The surface covered by this nanobody consisted mainly of β-strand residues and a loop between them, with two phenylalanines at its center and part of a helix to one side. It belongs to UPF0235 protein FD136_1592, from Bacteroidota.

Target sequence: MESFYSWDDDVLVLNILGTPGAKLNKIGKVKGNQLKVSVTAQPTDGKATDHMIAFLATQFKVAQKDIELVFGQFSIHKQLRIKNPSKLPAGITRK

Starting nanobody (VHH) sequence: QVQLQESGGGLVQPGGSLRLSCAASGYTFSKSTMNWVRQAPGEGREWVSGINGDASLIYYADSVKGRFTIARDNVKNTLYLLMDSLKSDDTAVYYCAREVYDSEYGRPIAYWGQGTQVTVSS

Backbone model:
């Protein structure tokens, strides 16, 4: 898999490399097959993942419930499914 | 039910090697993301490595990169962790953990093995 994203019908599948404890929330550059995403939440208590989902919901213009974590509960390497996003940052195009 | 049983832990000298195994049953192993997570005495759990179902995505914690190798055998339903160049800091109970994506729940559900002790003696 060489792309950081793919489509399953209207569901966007994203490979994420997370950076918790950053100075600001930001969608960064692509690195390999992952999109870098920074959040200000500290990694403590697992709250960084919830903060990242909330941030990405605003960026893709979806409700938080429309973003599902497929894996990466334990690590900064995550895969997300985003149902029918209204906005596509980071150069993402529909299929 | 889901069962995960780790084995292969033991006492080893610094610089030594071990291979951990995790025998999995009760689910479709080849479609599940699997992880190794360790816990040293008095510390929280530390993620070590993860591998997706078809081994196309493999990740390591920085603390073990270049020394540990994760692998899976989807015919034998077995997860492996090959540990080389062991250090005293690697002393921990090592757990095999399954992440299950549940579309109704929206988050992975985690299942854990019993753990296997790895001790790197000074």
């Amino acid at each position: 898999m060489e792309s950081f994203y793919s489509w399953d019908d209207d569901v966007l599948v994203l490979n994420i490399l997370g950076t918790p404890g950053a100075k600001l929330n930001k969608i960064g550059k692509v690195k390999g097959n992952q999109l870098k995403v920074s959040v200000t939440a500290q990694p403590t208590d697992g709250k960084a993942t919830d903060h990242m989902i909330a941030f990405l919901a605003t960026q893709f213009k979806v409700a938080q419930k429309d973003i599902e974590l497929v894996f990466g509960q334990f690590s900064i390497h995550k895969q997300l499914r985003i149902k029918n996003p209204s906005k596509l940052p980071a150069g993402i195009t529909r299929k | 039910q889901v069962q995960l049983q780790e084995s292969g832990g033991g006492l080893v000298q610094p610089g030594g090697s071990l291979r951990l195994s995790c025998a999995a049953s009760g689910y479709t192993f080849s479609k599940s993301t699997m992880n190794w997570v360790r816990q040293a005495p008095g510390e929280g759990r530390e993620w070590v490595s993860g591998i997706n179902g078809d081994a196309s995505l493999i990740y390591y914690a920085d603390s073990v990169k270049g020394r540990f190798t994760i692998a899976r055998d989807n015919v034998k339903n077995t997860l492996y962790l090959l540990m080389d160049s062991l250090k005293s800091d690697d002393t921990a109970v090592y757990y095999c953990a399954r992440e299950v994506y549940d579309s109704e729940y929206g988050r992975p559900i985690a299942y854990w093995g019993q753990g296997t002790q790895v001790t790197v003696s000074s």

All structures and binding effects here are model predictions, and experiments might show something different. Residues are numbered sequentially along each chain, without an antibody numbering scheme.

In the starting complex, target Phe71 lay against the binder's Thr33, Leu57, Tyr59 and Glu99. Target Phe74 was surrounded by the binder's Asn35, Trp47, Ala97, Glu99, Ala110 and Trp112, while CDR3 also reached target Leu69 and the helix at Ile53. Each variant carried one swap and was compared with the template, meaning the best design so far. The starting design was the first template.

The first variant, E99T, shortened a CDR3 glutamate that touched both target phenylalanines and hydrogen-bonded to the backbone of target Gly72 and Gln73. It was computed to be neutral and was not kept. The binder shifted, placing Thr99 against target Gln73 and Phe74. Its Tyr101 and Gly106 lost hydrogen bonds, but its Thr33 gained one to the backbone of target Val70, and its Val37 reached Phe74. The gains may have offset the losses.

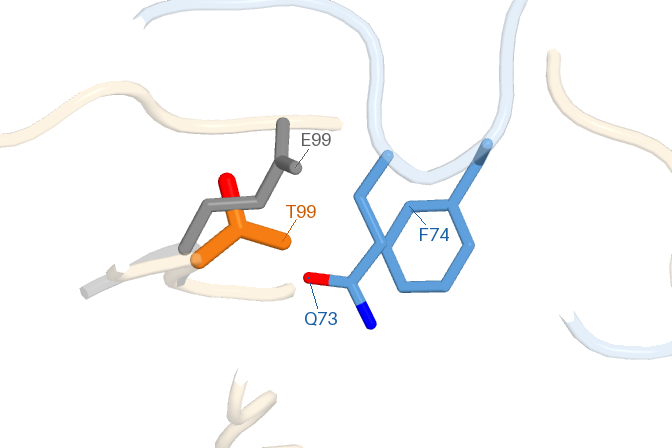
E99T near target Gln73 and Phe74, with the old binder laid onto the new pose, the old side chain gray, the new one orange and target residues blue. Each close-up shows one of several predicted models, with close polar atoms joined by dashes; only those that persist from model to model count as bonds in the text.

Y101R replaced a CDR3 tyrosine that hydrogen-bonded to target Glu68 and rested on Glu68, Leu69, Val70 and Arg81. Predicted binding stayed about level, so the template was unchanged. In a shifted pose, Arg101 bonded to the backbone of target Ile67 and still touched Glu68 and Leu69, though the binder's Arg107 and Pro108 left Leu69. Arginine's long side chain could perhaps stand in for part of the ring.

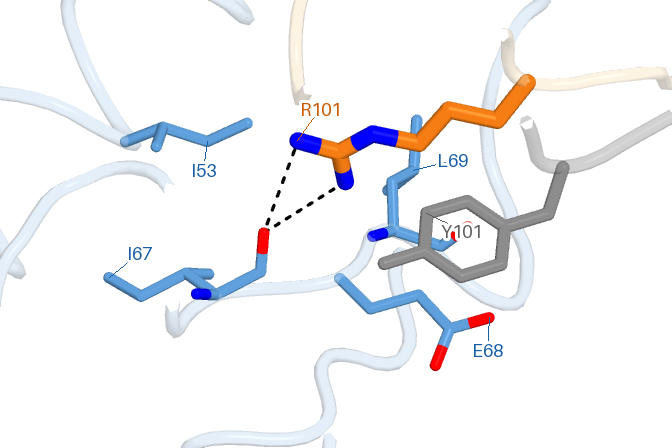
Y101R beside target Ile53, Ile67, Glu68 and Leu69, with the old binder laid onto the new pose.

In CDR1, N35L put a leucine in place of the asparagine that touched target Phe74. This swap was computed to be strongly unfavorable and was dropped. No reliable pose emerged. A hydrophobic residue might seem a natural partner for phenylalanine, but leucine's branched shape may have fitted this space poorly.

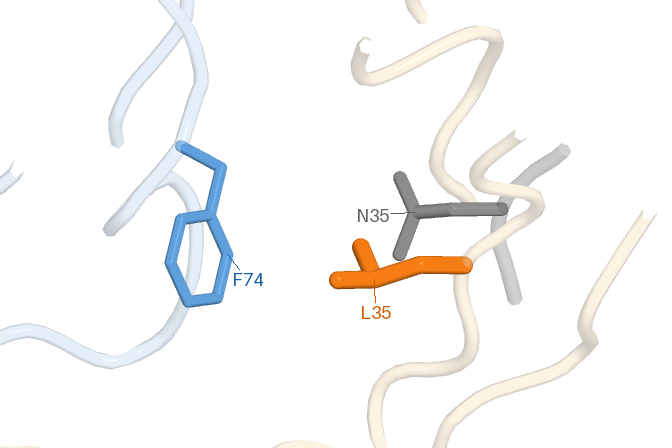
N35L next to target Phe74.

G106D added an acidic side chain to a CDR3 glycine whose backbone hydrogen-bonded to that of target Leu69. The computed effect was neutral, and glycine stayed. Asp106 gave up the bond and touched target Lys65 instead, while the binder's Tyr101 lost its bond to target Glu68. Those two bonds were apparently replaceable.

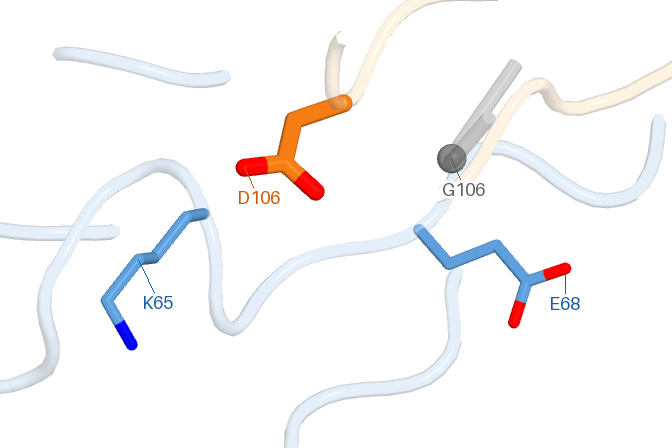
G106D with target Lys65 and Glu68.

Y59D changed a CDR2 tyrosine that lay across target Gln34, Phe71 and His77. The variant was computed to be unfavorable and was set aside. Its placement on the target was uncertain, but a short, charged aspartate would probably cover those residues less well than a broad ring.

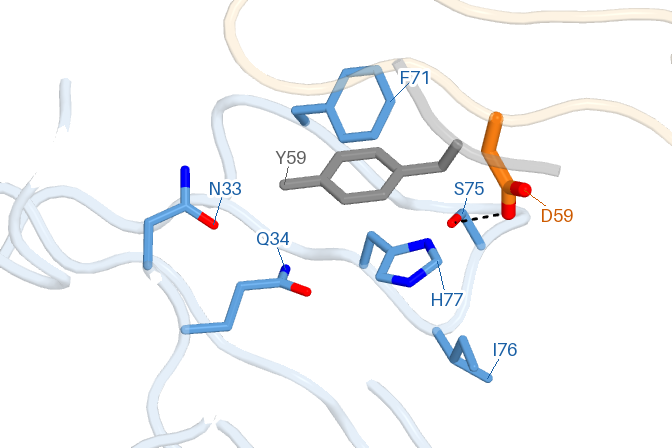
Y59D among target residues including Gln34, Phe71, Ser75 and His77.

A110G removed the methyl group with which a CDR3 alanine met target Phe74. It made no clear difference to predicted binding and was not carried forward. Gly110 only grazed target Gln73 and Phe74. New contacts elsewhere, including binder Leu57 against target Gln79, may have compensated for the small loss of surface.

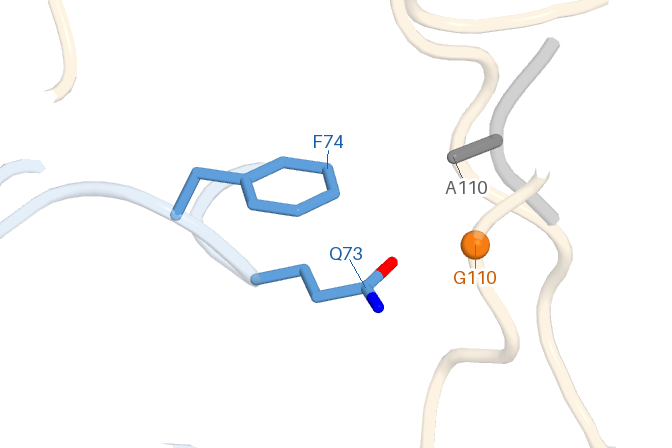
A110G beside target Gln73 and Phe74.

With Y59S, the binder tyrosine covering target Gln34, Phe71 and His77 became a small, uncharged serine. The result was computed to be unfavorable, and tyrosine remained. There was no dependable pose to inspect. Because serine and aspartate both fell short, loss of the ring was a likelier shared cause than charge.

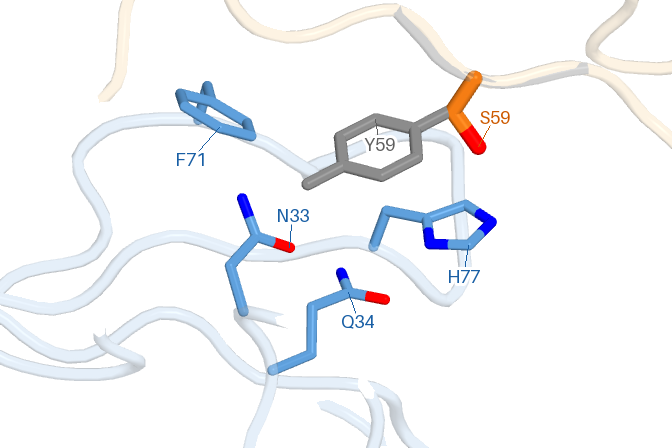
Y59S laid onto the template's pose, near target Asn33, Gln34, Phe71 and His77.

N35W placed the largest side chain where the binder's asparagine met target Phe74. Computed to be strongly unfavorable, it was discarded. The complex could not be modelled with confidence. The double ring may have been hard to accommodate among the other binder residues around Phe74.

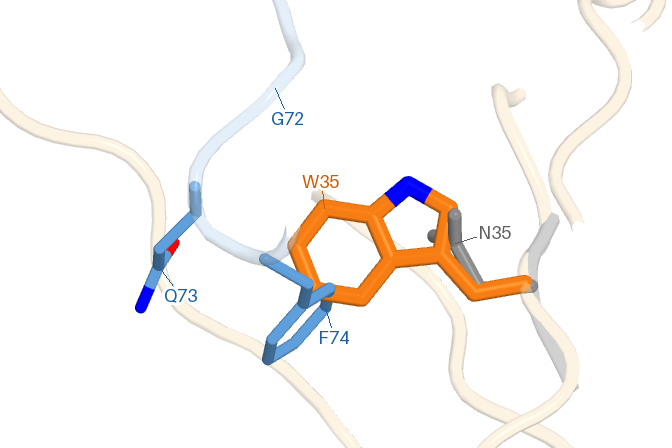
N35W laid onto the template's pose, near target Gly72, Gln73 and Phe74.

P108Y exchanged a CDR3 proline resting on target Leu69 for tyrosine. The effect was computed to be highly unfavorable, so the template kept proline. No trustworthy pose was found. Proline restricts the backbone, and a bulky replacement could have altered the loop's shape, crowded the interface, or both.

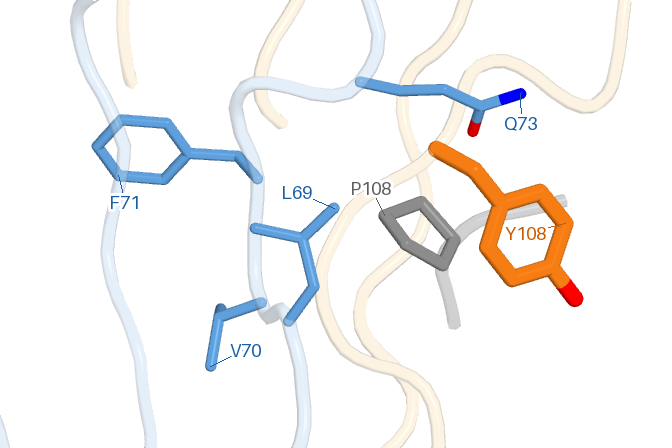
P108Y laid onto the template's pose, beside target Leu69, Val70, Phe71 and Gln73.

E99M substituted a nonpolar chain of similar length for the binder glutamate that touched both phenylalanines and bonded to the target loop's backbone. It was computed to be strongly unfavorable and went no further. The binding geometry was left unresolved. Methionine cannot reproduce a carboxylate's hydrogen bonds, yet threonine had lost them without penalty. A long side chain lacking those bonds may have been harder to accommodate than a short one.

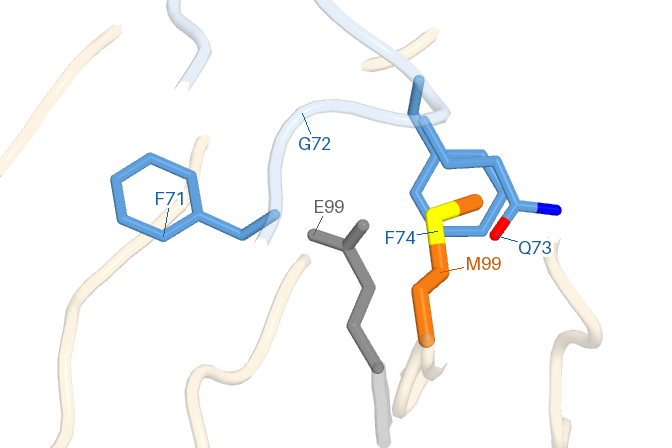
E99M laid onto the template's pose, with target Phe71 through Phe74.

R107W replaced a CDR3 arginine that formed a salt bridge with target Asp50 and leaned on Ile53 and Leu69. This variant was computed to be unfavorable and was not adopted. Without a reliable pose, the cause remained open: either the missing positive charge or the rigid bulk of tryptophan could have mattered.

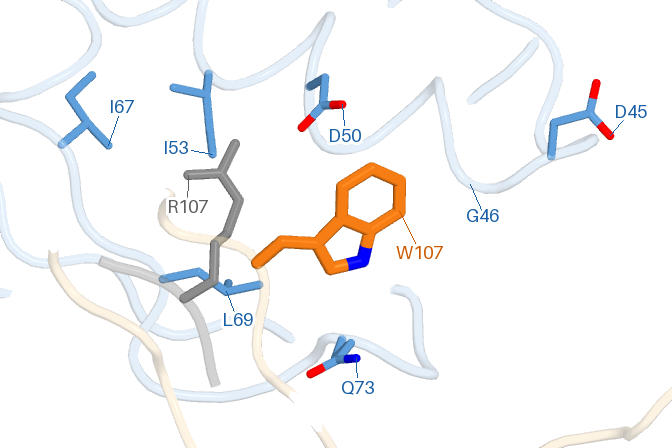
R107W laid onto the template's pose, near target residues including Asp50, Ile53 and Leu69.

N35F introduced a phenyl ring at the binder asparagine adjoining target Phe74. The swap was computed to be neutral, leaving asparagine in the template. Phe35 touched Phe74, while binder Ala97 lost contact with that ring and binder Tyr101 lost its bond to target Glu68 and its contact with Leu69. Size alone could not explain this position, since both the smaller leucine and the larger tryptophan had fared much worse. A single flat ring may have fitted where their shapes did not.

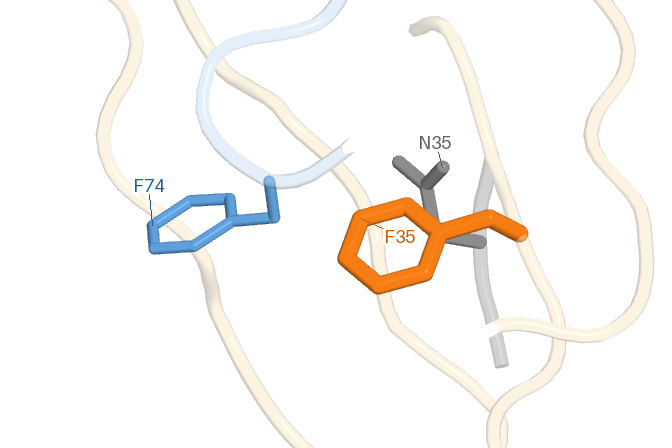
N35F next to target Phe74.

Y101H offered a smaller, more polar ring in place of the binder tyrosine that bonded to target Glu68 and also touched Leu69, Val70 and Arg81. Predicted binding was essentially unchanged, and the template stood. His101 lay against target Leu69 and bonded to its backbone, while the binder's Gly106, Arg107 and Pro108 lost their contacts with that residue. One way of holding Leu69 seemed to have been traded for another.

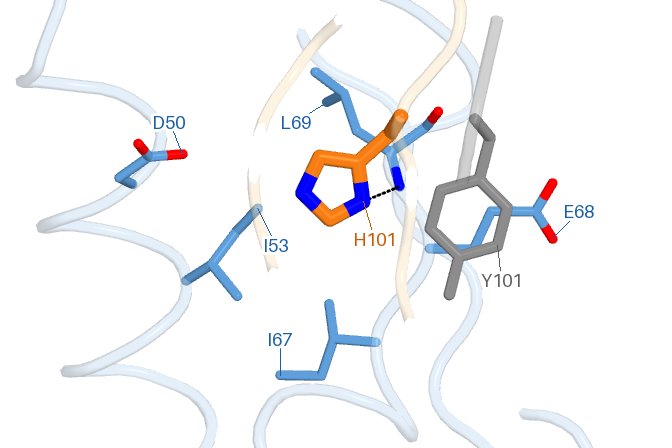
Y101H near target residues including Ile53, Glu68 and Leu69, with the old binder laid onto the new pose.

T33V turned the hydroxyl of a CDR1 threonine, which touched target Phe71, into a methyl group. The change was computed to be favorable, and this variant became the template. Val33 stayed on Phe71, joined by binder Asn52, while binder Leu57 and Glu99 reached target Gln79 and Gln73, respectively. The hydrogen bonds from binder Tyr101 to target Glu68 and from binder Gly106 to target Leu69 disappeared. Most of these side effects had also appeared in neutral variants, so the likelier benefit was a nonpolar surface of nearly the same shape against Phe71.

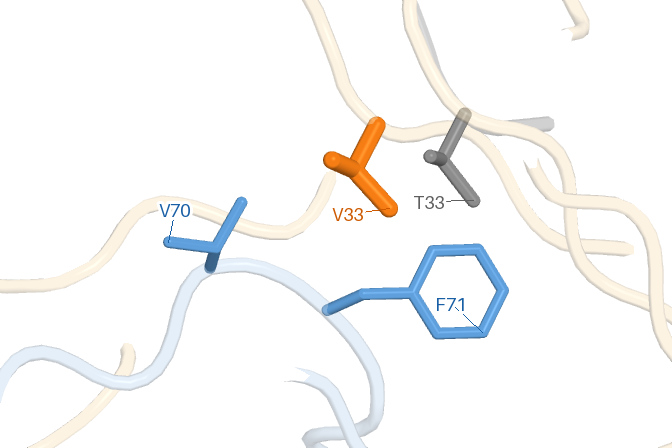
T33V beside target Val70 and Phe71.

On the template carrying Val33, Y59V removed the binder tyrosine that now hydrogen-bonded to target Gln34 as well as covering Gln34, Phe71 and His77. It was computed to be unfavorable and was not retained. Val59 still touched Phe71 and His77 but no longer reached Gln34. Hydrophobic character was apparently not enough without tyrosine's length and hydroxyl.

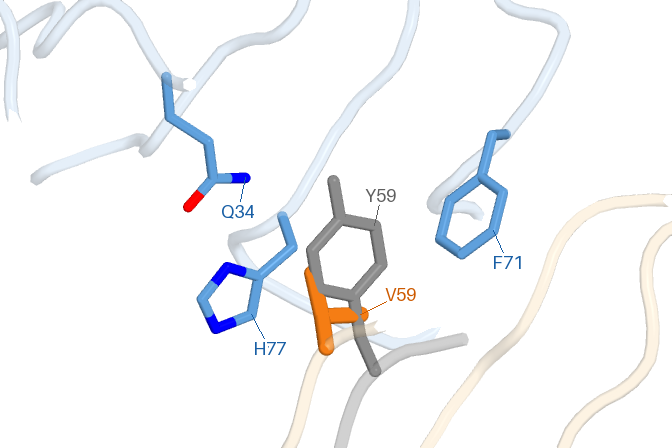
Y59V with target Gln34, Phe71 and His77.

R107K kept the positive charge of the binder arginine, whose only contact in this template was the salt bridge to target Asp50. The swap was computed to be favorable, making T33V+R107K the template. Lys107 had no persistent contact with the target. Elsewhere, binder Glu99 regained contact with target Phe71, and the backbone of binder Ile109 formed a hydrogen bond with target Gln73. Releasing the salt bridge may have let CDR3 settle closer to the central loop.

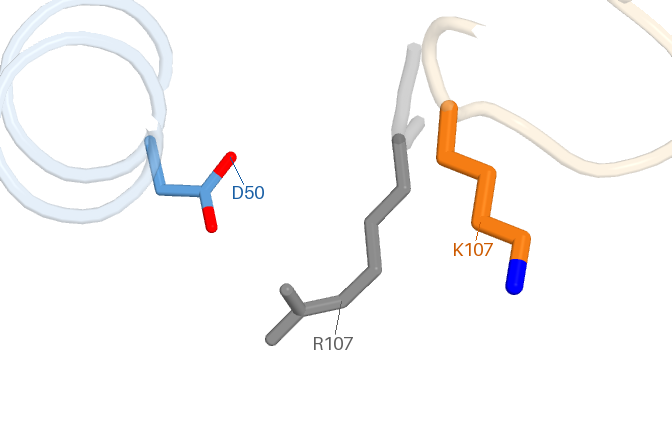
R107K with target Asp50.

Y101W enlarged the binder tyrosine, which by then bonded to the backbone of target Ile67 and rested on Glu68 and Leu69. Tryptophan was computed to be favorable, and the template became T33V+Y101W+R107K. Trp101 lost the hydrogen bond but kept Glu68 and Leu69 and extended to Ile53 on the target's helix. Its wider ring probably covered hydrophobic surface that arginine and histidine had not reached on the starting template.

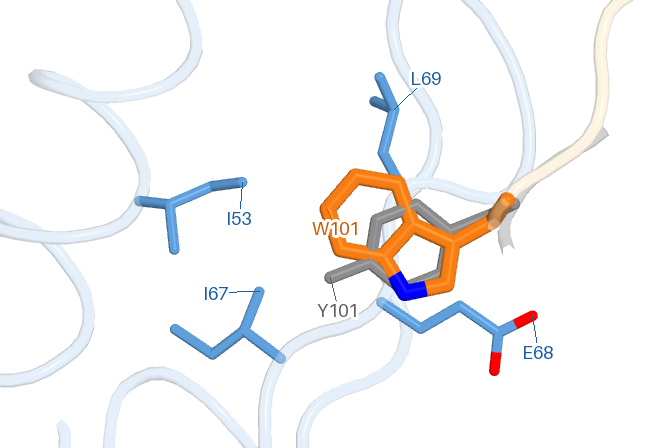
Y101W among target Ile53, Ile67, Glu68 and Leu69.

Y59D was then made on this template, where the binder's tyrosine still bonded to target Gln34 and covered Gln34, Phe71 and His77. Here it was computed to be strongly unfavorable and was rejected. Asp59 touched Phe71 and His77 and hydrogen-bonded to target Ser75 and His77, but lost Gln34. Binder Trp47 also left His77, Glu99 left Phe71, and the Ile109 bond to Gln73 broke. The new polar bonds seemingly could not repay the loss of the ring and the wider loosening.

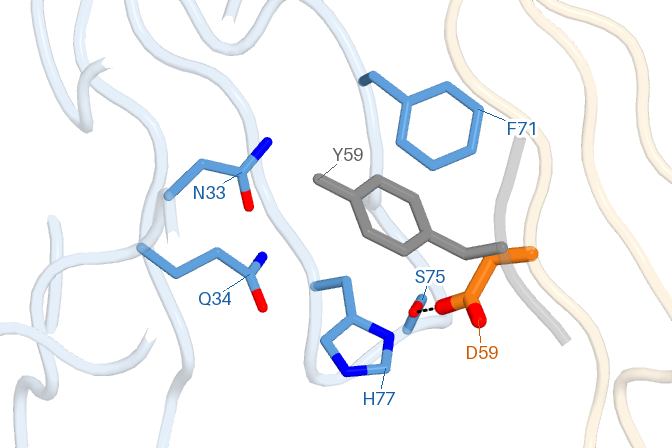
Y59D near target Asn33, Gln34, Phe71, Ser75 and His77.

E99H put an imidazole ring in place of the binder glutamate that touched target Phe71 and Gln73 and bonded to the backbone of Gly72 and Gln73. The outcome was computed to be highly unfavorable, so glutamate stayed. His99 touched and hydrogen-bonded to Gln73 alone, and binder Ile109 lost its own bond to that residue. Like methionine, histidine may have taken up the space without supplying the carboxylate's hold on the backbone.

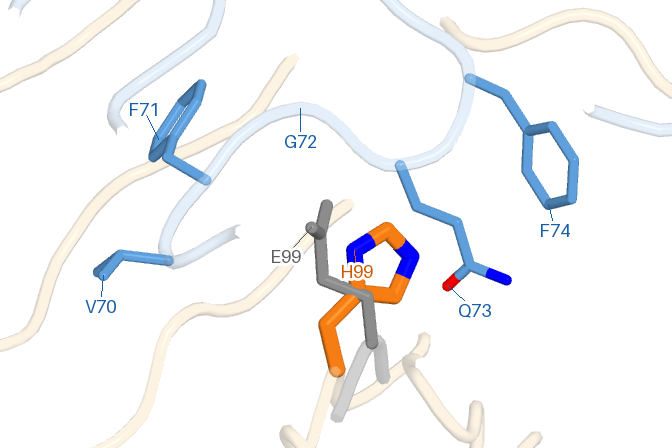
E99H beside target Val70 through Phe74.

The best design overall was T33V+Y101W+R107K. It was computed to be far more favorable than the start, and its interface was predicted with moderate confidence.

Final sequence: QVQLQESGGGLVQPGGSLRLSCAASGYTFSKSVMNWVRQAPGEGREWVSGINGDASLIYYADSVKGRFTIARDNVKNTLYLLMDSLKSDDTAVYYCAREVWDSEYGKPIAYWGQGTQVTVSS

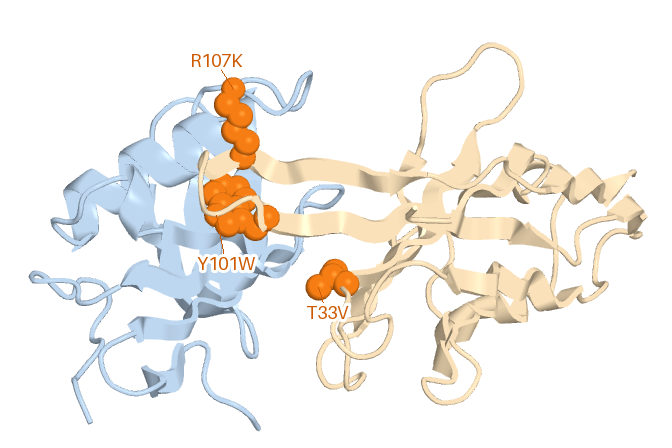
The whole final complex, with the target pale blue, the binder pale orange and side chains that differ from the start as orange spheres.

The predictions favored a binder that enclosed target Phe71 and Phe74 and hydrogen-bonded to the loop between them. Binder Val33, Asn52, Leu57 and Tyr59 covered Phe71, with nonpolar valine preferred over threonine at 33. Tyrosine at 59 also spanned target Gln34 and His77 and outperformed every replacement tried. Binder Asn35, Trp47, Ala97, Ala110 and Trp112 surrounded Phe74, although only 35 and 110 were varied. In CDR3, the predictions favored glutamate at 99 for the backbone of target Gly72 and Gln73, a large aromatic at 101 for target Ile53 and Leu69, and lysine at 107, even without a salt bridge.

The binder swaps they argued against were short side chains at 59, leucine or tryptophan at 35, methionine or histidine at 99, tryptophan at 107 and tyrosine in place of Pro108. Polar contacts at the edge of the site, to target Asp50 and Glu68, appeared expendable, whereas well-fitted nonpolar surface and close contact with the central loop went with better predicted binding.